# Mutations in a minibinder against a RusA family endonuclease

The target is a RusA family crossover junction endodeoxyribonuclease from *Faecalibaculum rodentium*, or possibly one domain of it.

Target sequence: MSQVEFSIPGDPCAKGRPRFIRATGQVMTPEKTANYEQLVKLSYLQQVERDKPLTGPLVAKIYANFAIPKSVSKKRQQRMMSRQEYPQKRPDADNLAKIVLDALNGIAYADDKEIVCLEVRKFWAEVPCVDVVLREI

The site centres on target residues Ala14 to Pro30, mostly loop, and a helical face from Asn35 to Gln46. The binder has 76 residues.

Starting binder: QKEIWAQPAEFNGKEALAVLIPSDSAEDAIKAVEEEFPDYAILFYNEYPMSADGSESVFLFTLMKKEELEELEEEQ

Backbone model:
């Protein structure tokens, strides 16, 4: 029975505002989701030390941590930190799961059809990230 | 100590390279990428904080081979 864990830095599905080093005039801005999928793949490869993919059936847990705004009161920040308040922000939970799990096809596992149980949760956190747990049943 | 991770990618239908590197600064990250991939030019990058105080970050670069980029510029 194997389990892996990794964290994708930044706000869930962060669109990003790319910093351009080279202006080409003909080069278009990348698709919002394609850039995030690269971040997911590379975060997995950087953080998970495995020689081979996981083999299903799998359980996946995806915890989306949204940055607590500094502009809200300390009292509200404490409610957010203690999970008494939840983010109601994009991305939708199902869209986040699709992007993350699709990005890991052929990398963490052969095909995301091998995932038979999926949990997605949204939380406020001091440092934004998406935490992923994949476990073989 | 700092590890560079790369994967094949696509940008506007062209071959590209996606590169992830942890670094304390964009300047150091750019130098490291340019040294590791001298035949590639950096198109753009994104910075993602890994700490609350912003002292630690990871950078995701999108690279394209210099010869392909020159061809695009000539076709303008």
């Amino acid at each position: 029975m194997s389990q892996v864990e990794f964290s994708i830095p930044g706000d869930p599905c962060a669109k990003g505002r790319p910093r351009f080093i080279r202006a080409t005039g003909q080069v278009m801005t990348p698709e919002k989701t394609a850039n995030y999928e690269q971040l997911v793949k590379l975060s997995y490869l950087q953080q998970v030390e495995r020689d081979k993919p996981l083999t299903g059936p799998l359980v996946a847990k995806i915890y989306a941590n949204f940055a607590i705004p500094k502009s809200v009161s300390k009292k509200r920040q404490q409610r957010m930190m203690s999970r008494q308040e939840y983010p109601q922000k994009r991305p939708d939970a199902d869209n986040l799961a699709k992007i993350v799990l699709d990005a890991l096809n052929g990398i963490a596992y052969a095909d995301d059809k091998e995932i038979v149980c999926l949990e997605v949760r949204k939380f406020w956190a001091e440092v934004p990230c998406v935490d992923v747990v994949l476990r073989e049943i | 100590q700092k590890e560079i991770w790369a994967q094949p990618a696509e940008f506007n239908g062209k071959e590209a390279l996606a590169v992830l590197i942890p670094s304390d600064s964009a300047e150091d990250a750019i130098k490291a990428v340019e040294e590791e991939f001298p035949d590639y030019a950096i198109l753009f990058y994104n910075e993602y904080p890994m700490s609350a105080d912003g002292s630690e970050s990871v950078f995701l670069f999108t690279l394209m081979k210099k010869e392909e980029l020159e061809e695009l510029e000539e076709e303008q």

All structures and binding outcomes here are computed rather than measured. Each design mutates the parent, the best binder so far, which changes only where stated.

## Lysine in place of Tyr45, aspartate in place of Glu73

Predicted affinity is essentially unchanged. On binder strand 3, Tyr45 packs against target Arg19 and Ile21 and pairs with the Arg19 backbone, whereas lysine only grazes this loop. In helix 2, the shorter aspartate loses the salt bridge to target Arg22. The contacts do not explain why these losses are tolerated.

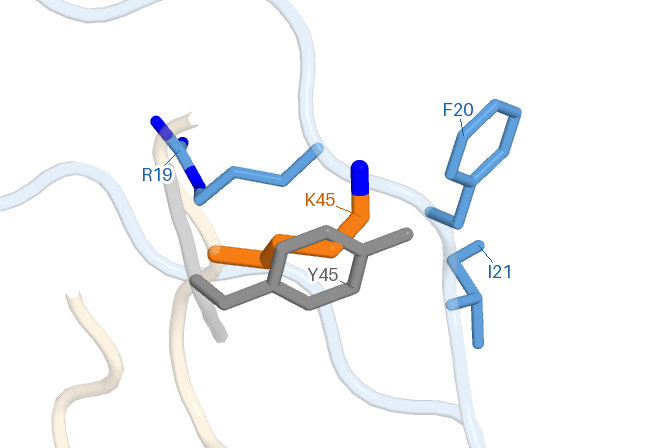
Lysine in place of Tyr45 near target Arg19 and Ile21, with the old side chain gray, the new one orange and target residues blue. In every panel, a dashed line is a polar contact in that particular model; the text follows the consensus of the predictions, so the two can differ.

## Histidine in place of Tyr45, asparagine in place of Gln76

The design is level with the parent by the score. Histidine keeps the packing and backbone hydrogen bond with target Arg19 but no longer reaches Ile21. At the binder's C terminus, asparagine gives up only a faint touch on target Thr24 to Gln26.

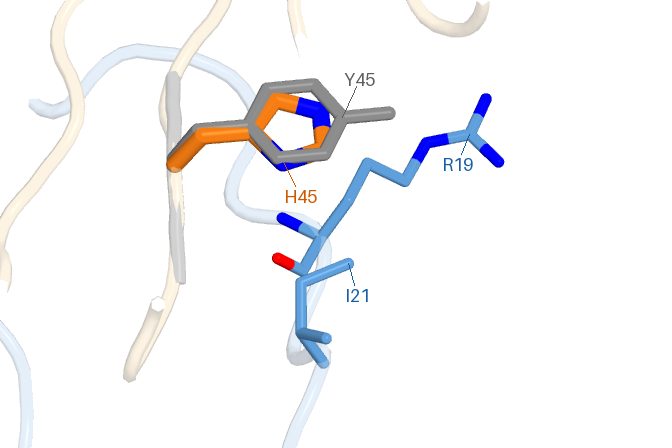
Histidine in place of Tyr45, with target Arg19 and Ile21.

## Glutamate in place of both Ile42 and Phe44

Predicted binding holds steady. On strand 3, Glu42 still meets target Ile21, and Glu44 keeps Phe20 and Pro30 while losing Pro18. The binder's backbone pairing with target Ile21 disappears, but another forms with Arg17. The loop's positive charge may help accommodate the acids.

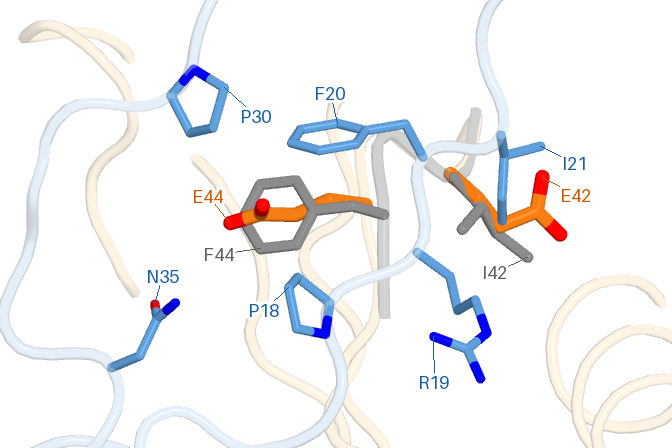
Glutamates in place of Ile42 and Phe44, with target Pro18, Phe20, Ile21 and Pro30.

## Tyrosine in place of Ala41

There is no clear predicted gain or loss. Alanine on strand 3 scarcely reaches target Arg22, while the tyrosine ring packs against it. Arginine is long and flexible, so this added contact may be worth little.

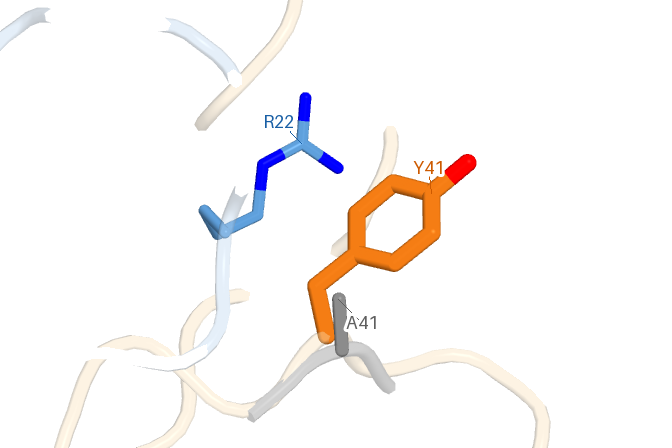
Tyrosine in place of Ala41, with target Arg22.

## Isoleucine in place of Gln7, tyrosine in place of Asn46

The pair is predicted to boost binding, and this design becomes the parent. On strand 1, isoleucine extends glutamine's contact with target Leu42 to Gln38 and Lys41. On strand 3, tyrosine gives up a hydrogen bond to the target's Arg17 backbone but packs across Gly16, Arg17, Pro18 and Asn35. Broader nonpolar packing plausibly helps, though neither mutation is tested alone.

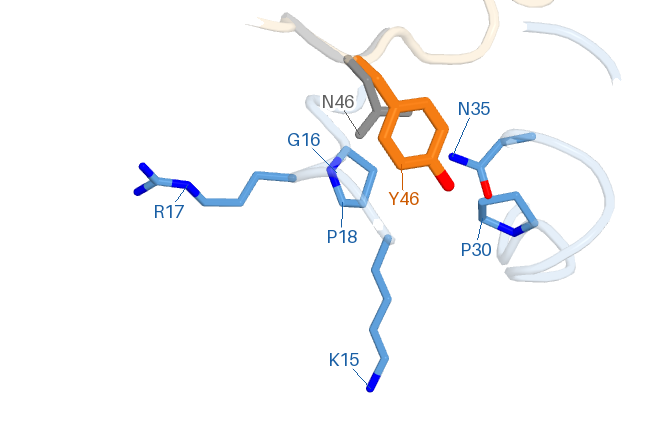
Tyrosine in place of Asn46, with target Gly16, Arg17, Pro18 and Asn35.

## Aspartate in place of Leu20, arginine in place of Leu72

Predicted affinity falls sharply. Asp20 on strand 2 gains a hydrogen bond to target Gln46, but sets a charge against target Leu42, where leucine offered a hydrophobic match. Neither residue at position 72, in helix 2, makes a stable target contact here. The cost of burying aspartate is the likelier cause, although it is not isolated.

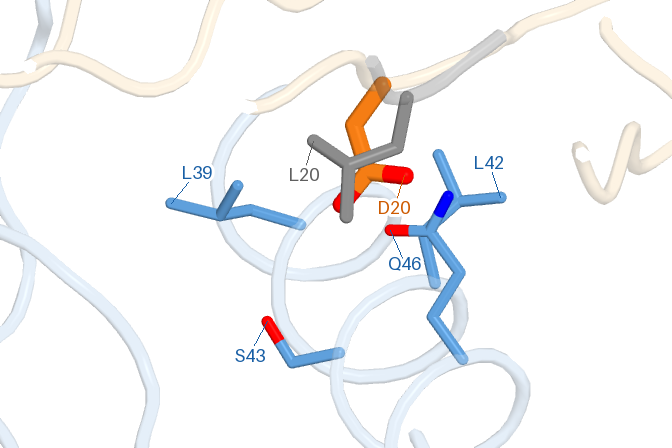
Aspartate in place of Leu20, with target Leu39, Leu42 and Gln46.

## Tryptophan in place of Tyr45, glycine in place of Met50

The score barely moves. Tryptophan reproduces tyrosine's contacts with target Arg19 and Ile21, so the larger ring finds no new partner. Glycine removes a binder loop's packing on target Pro9, while neighbouring binder Pro49 picks up target Pro128, perhaps compensating.

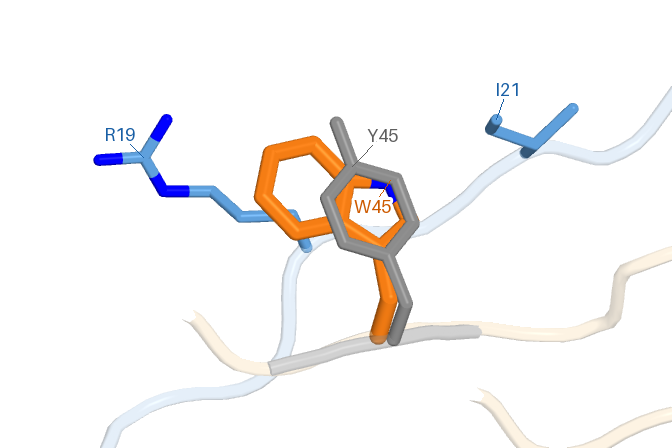
Tryptophan in place of Tyr45, with target Arg19 and Ile21.

## Leucine in place of Ala52, tyrosine in place of Leu69

Modelled binding stays about the same. Leucine in the binder loop adds target Val127 to alanine's contact with Glu126. In helix 2, tyrosine packs on target Met28 instead of Arg22. The backbone pairing with target Ile21 is lost, so the extra bulk seems mainly to redistribute contacts.

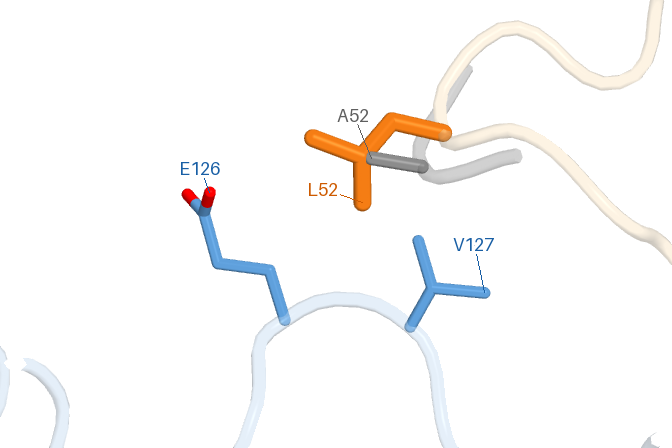
Leucine in place of Ala52, with target Glu126 and Val127.

## Valine in place of Phe11

This mutation brings a predicted gain and is carried forward. In the parent, phenylalanine on strand 1 packs against target Met28 and Thr29, while valine retains only Met28. Contacts alone do not explain the gain, but a compact, β-branched residue may suit the strand and fit more easily beside the target loop.

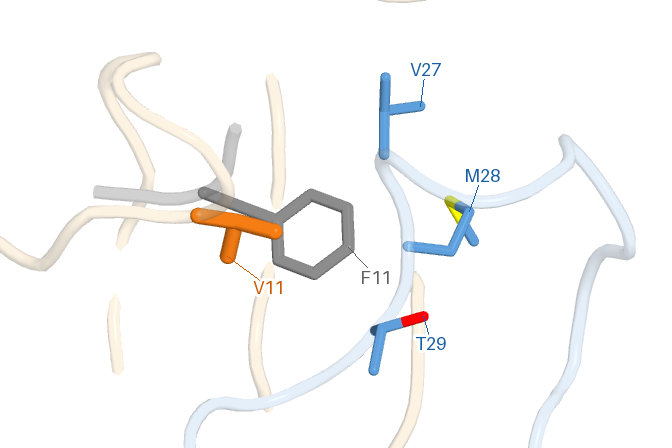
Valine in place of Phe11, with target Val27, Met28 and Thr29.

## Isoleucine in place of Val11, glutamine in place of Ala41

The design ties with the parent by the score. Isoleucine, also β-branched and hydrophobic, packs on target Met28 as valine does. Gln41 merely brushes target Ile21, much as alanine brushes Arg22.

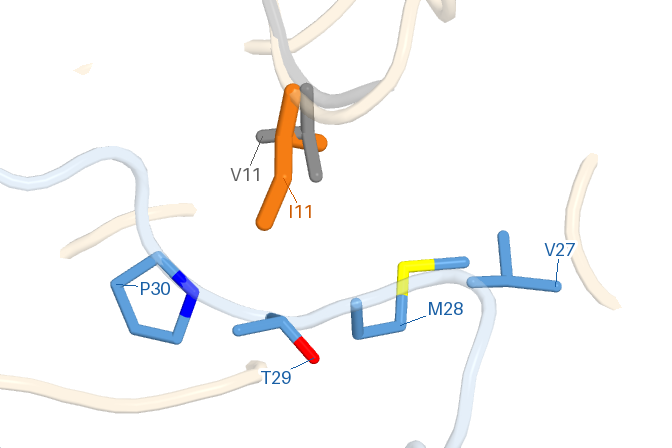
Isoleucine in place of Val11, with target Val27 to Pro30.

## Valine in place of Ile7, leucine in place of Phe44

Together these are predicted to diminish binding. Valine keeps target Gln38 and Leu42 but falls short of Lys41. Leucine retains phenylalanine's partners, target Pro18, Phe20 and Pro30, and binder Tyr48 loses its hydrogen bond to target Asn35. The earlier tolerance of Glu44 argues against a simple need for a ring, so position 7 may matter, but the effects are not separated.

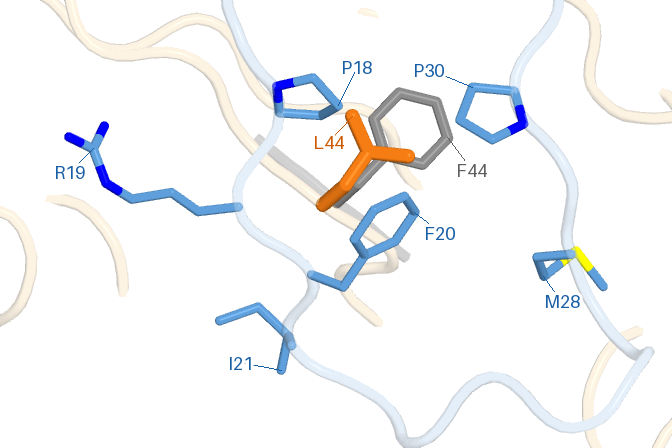
Leucine in place of Phe44, with target Pro18, Phe20 and Pro30.

## Arginine in place of Lys14, serine in place of Val58

The design is superior by the score and becomes the parent. On strand 2, arginine packs against target Met28, where lysine has no lasting contact. On strand 4, serine largely releases valine's hold on target Pro9. Binder Trp5 also gains a hydrogen bond to the target's Leu45 backbone. The new contacts may outweigh those lost, but neither mutation can be credited alone.

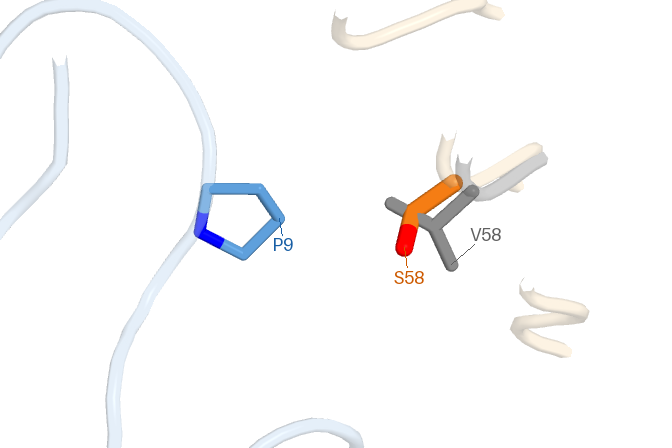
Serine in place of Val58, with target Pro9.

## Lysine in place of Val11, threonine in place of Glu73

The result is a predicted loss. Lysine keeps target Met28 and adds packing and a hydrogen bond to the Thr29 backbone, while threonine forfeits the Arg22 salt bridge. Binder Phe44 also loses target Pro18. Since the bridge was dispensable with Asp73, a long, charged residue at position 11 is the more probable burden.

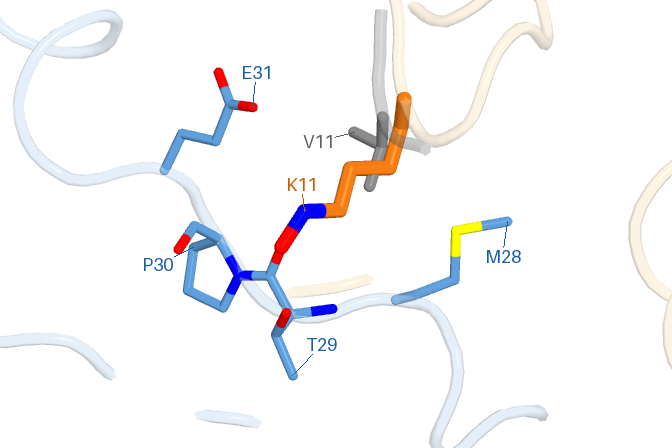
Lysine in place of Val11, with target Met28, Thr29 and Pro30.

## Methionine in place of Glu73

Predicted affinity neither rises nor falls appreciably. Methionine exchanges the salt bridge with target Arg22 for hydrophobic packing on Val27. This single mutation supports the inference that helix 2 does not need the charge pair.

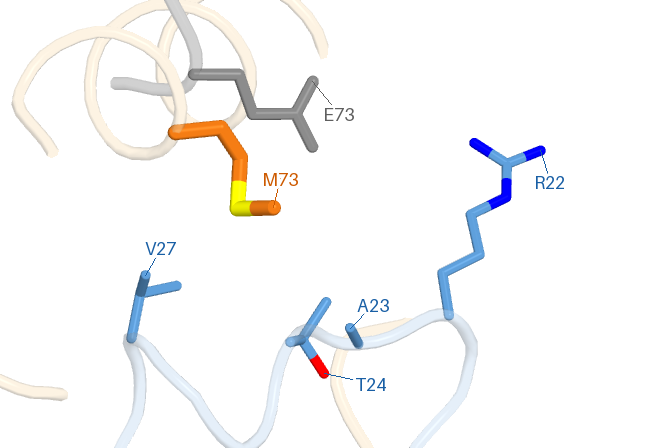
Methionine in place of Glu73, with target Arg22 and Val27.

## Valine in place of Ala9, phenylalanine in place of Leu69

The design scores much like the parent. Valine on strand 1 turns a marginal touch on target Gln38 into packing, and phenylalanine adds target Thr24 to leucine's contact with Arg22. Binder Leu43 and Tyr45 lose their backbone bond and packing, respectively, with target Ile21, which may offset these additions.

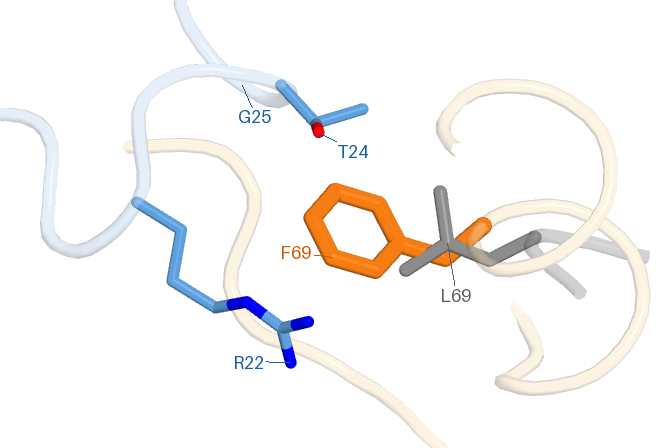
Phenylalanine in place of Leu69, with target Arg22, Thr24 and Gly25.

## Serine in place of Tyr45, tyrosine in place of Leu60

This design is inferior by the score. Serine adds hydrogen bonds to the target's Phe20 backbone but loses the packing on Arg19 and Ile21. On strand 4, leucine contacts target Asn35 and Gln38, whereas tyrosine lies against Gln38, Leu39 and Leu42. Binder Ala18 loses target Gln38, and binder Ile30 loses target Ile21. Position 45 has tolerated varied residues, so crowding at 60 is plausible, though serine may contribute.

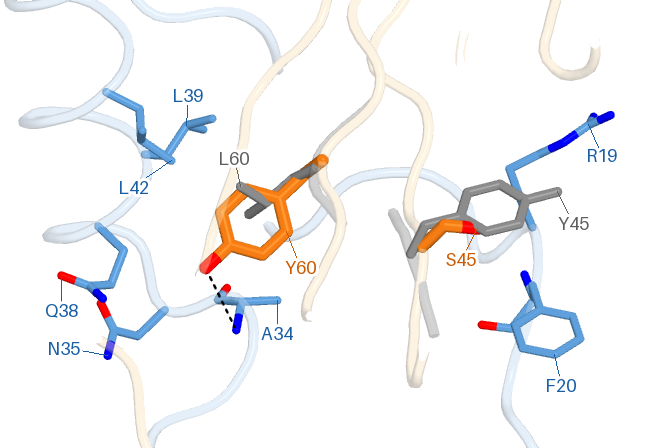
Tyrosine in place of Leu60 and serine in place of Tyr45, with target Arg19, Phe20, Asn35, Gln38, Leu39 and Leu42.

## The final design and what the target favors

The best design carries Ile7, Val11, Arg14, Tyr46 and Ser58. It is far superior to the start by the score, and its interface is predicted with confidence.

Final binder: QKEIWAIPAEVNGREALAVLIPSDSAEDAIKAVEEEFPDYAILFYYEYPMSADGSESSFLFTLMKKEELEELEEEQ

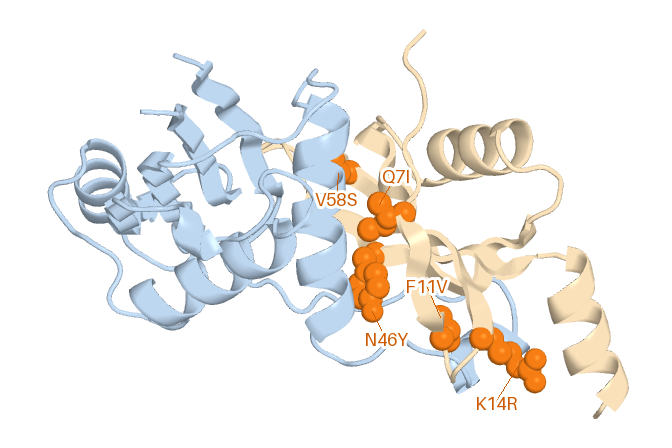
The final complex, with the target pale blue, the binder pale orange and side chains that differ from the start as orange spheres.

The predictions favor a binder whose strand 3 runs along the target loop, with the backbones of binder Leu43 and Tyr45 pairing with target Ile21 and Arg19. The side chain at 45 can vary. Binder Phe44 covers target Pro18, Phe20 and Pro30, while tyrosines at 46 and 48 reach target Asn35.

Against the target helix, the models favor hydrophobic residues: Trp5 on target Leu45, Ile7 and Leu20 on target Leu42, and a moderately sized Leu60 beside target Gln38. Near target Met28, they prefer a compact, β-branched residue at binder position 11, and arginine at 14 is part of a predicted gain.

The predictions caution against aspartate at binder position 20, lysine at 11, tyrosine at 60, and shrinking 7 and 44 together, although all this evidence comes from paired mutations. Added bulk at 41, 52 or 69 brings no clear predicted benefit, and the salt bridge from 73 appears optional.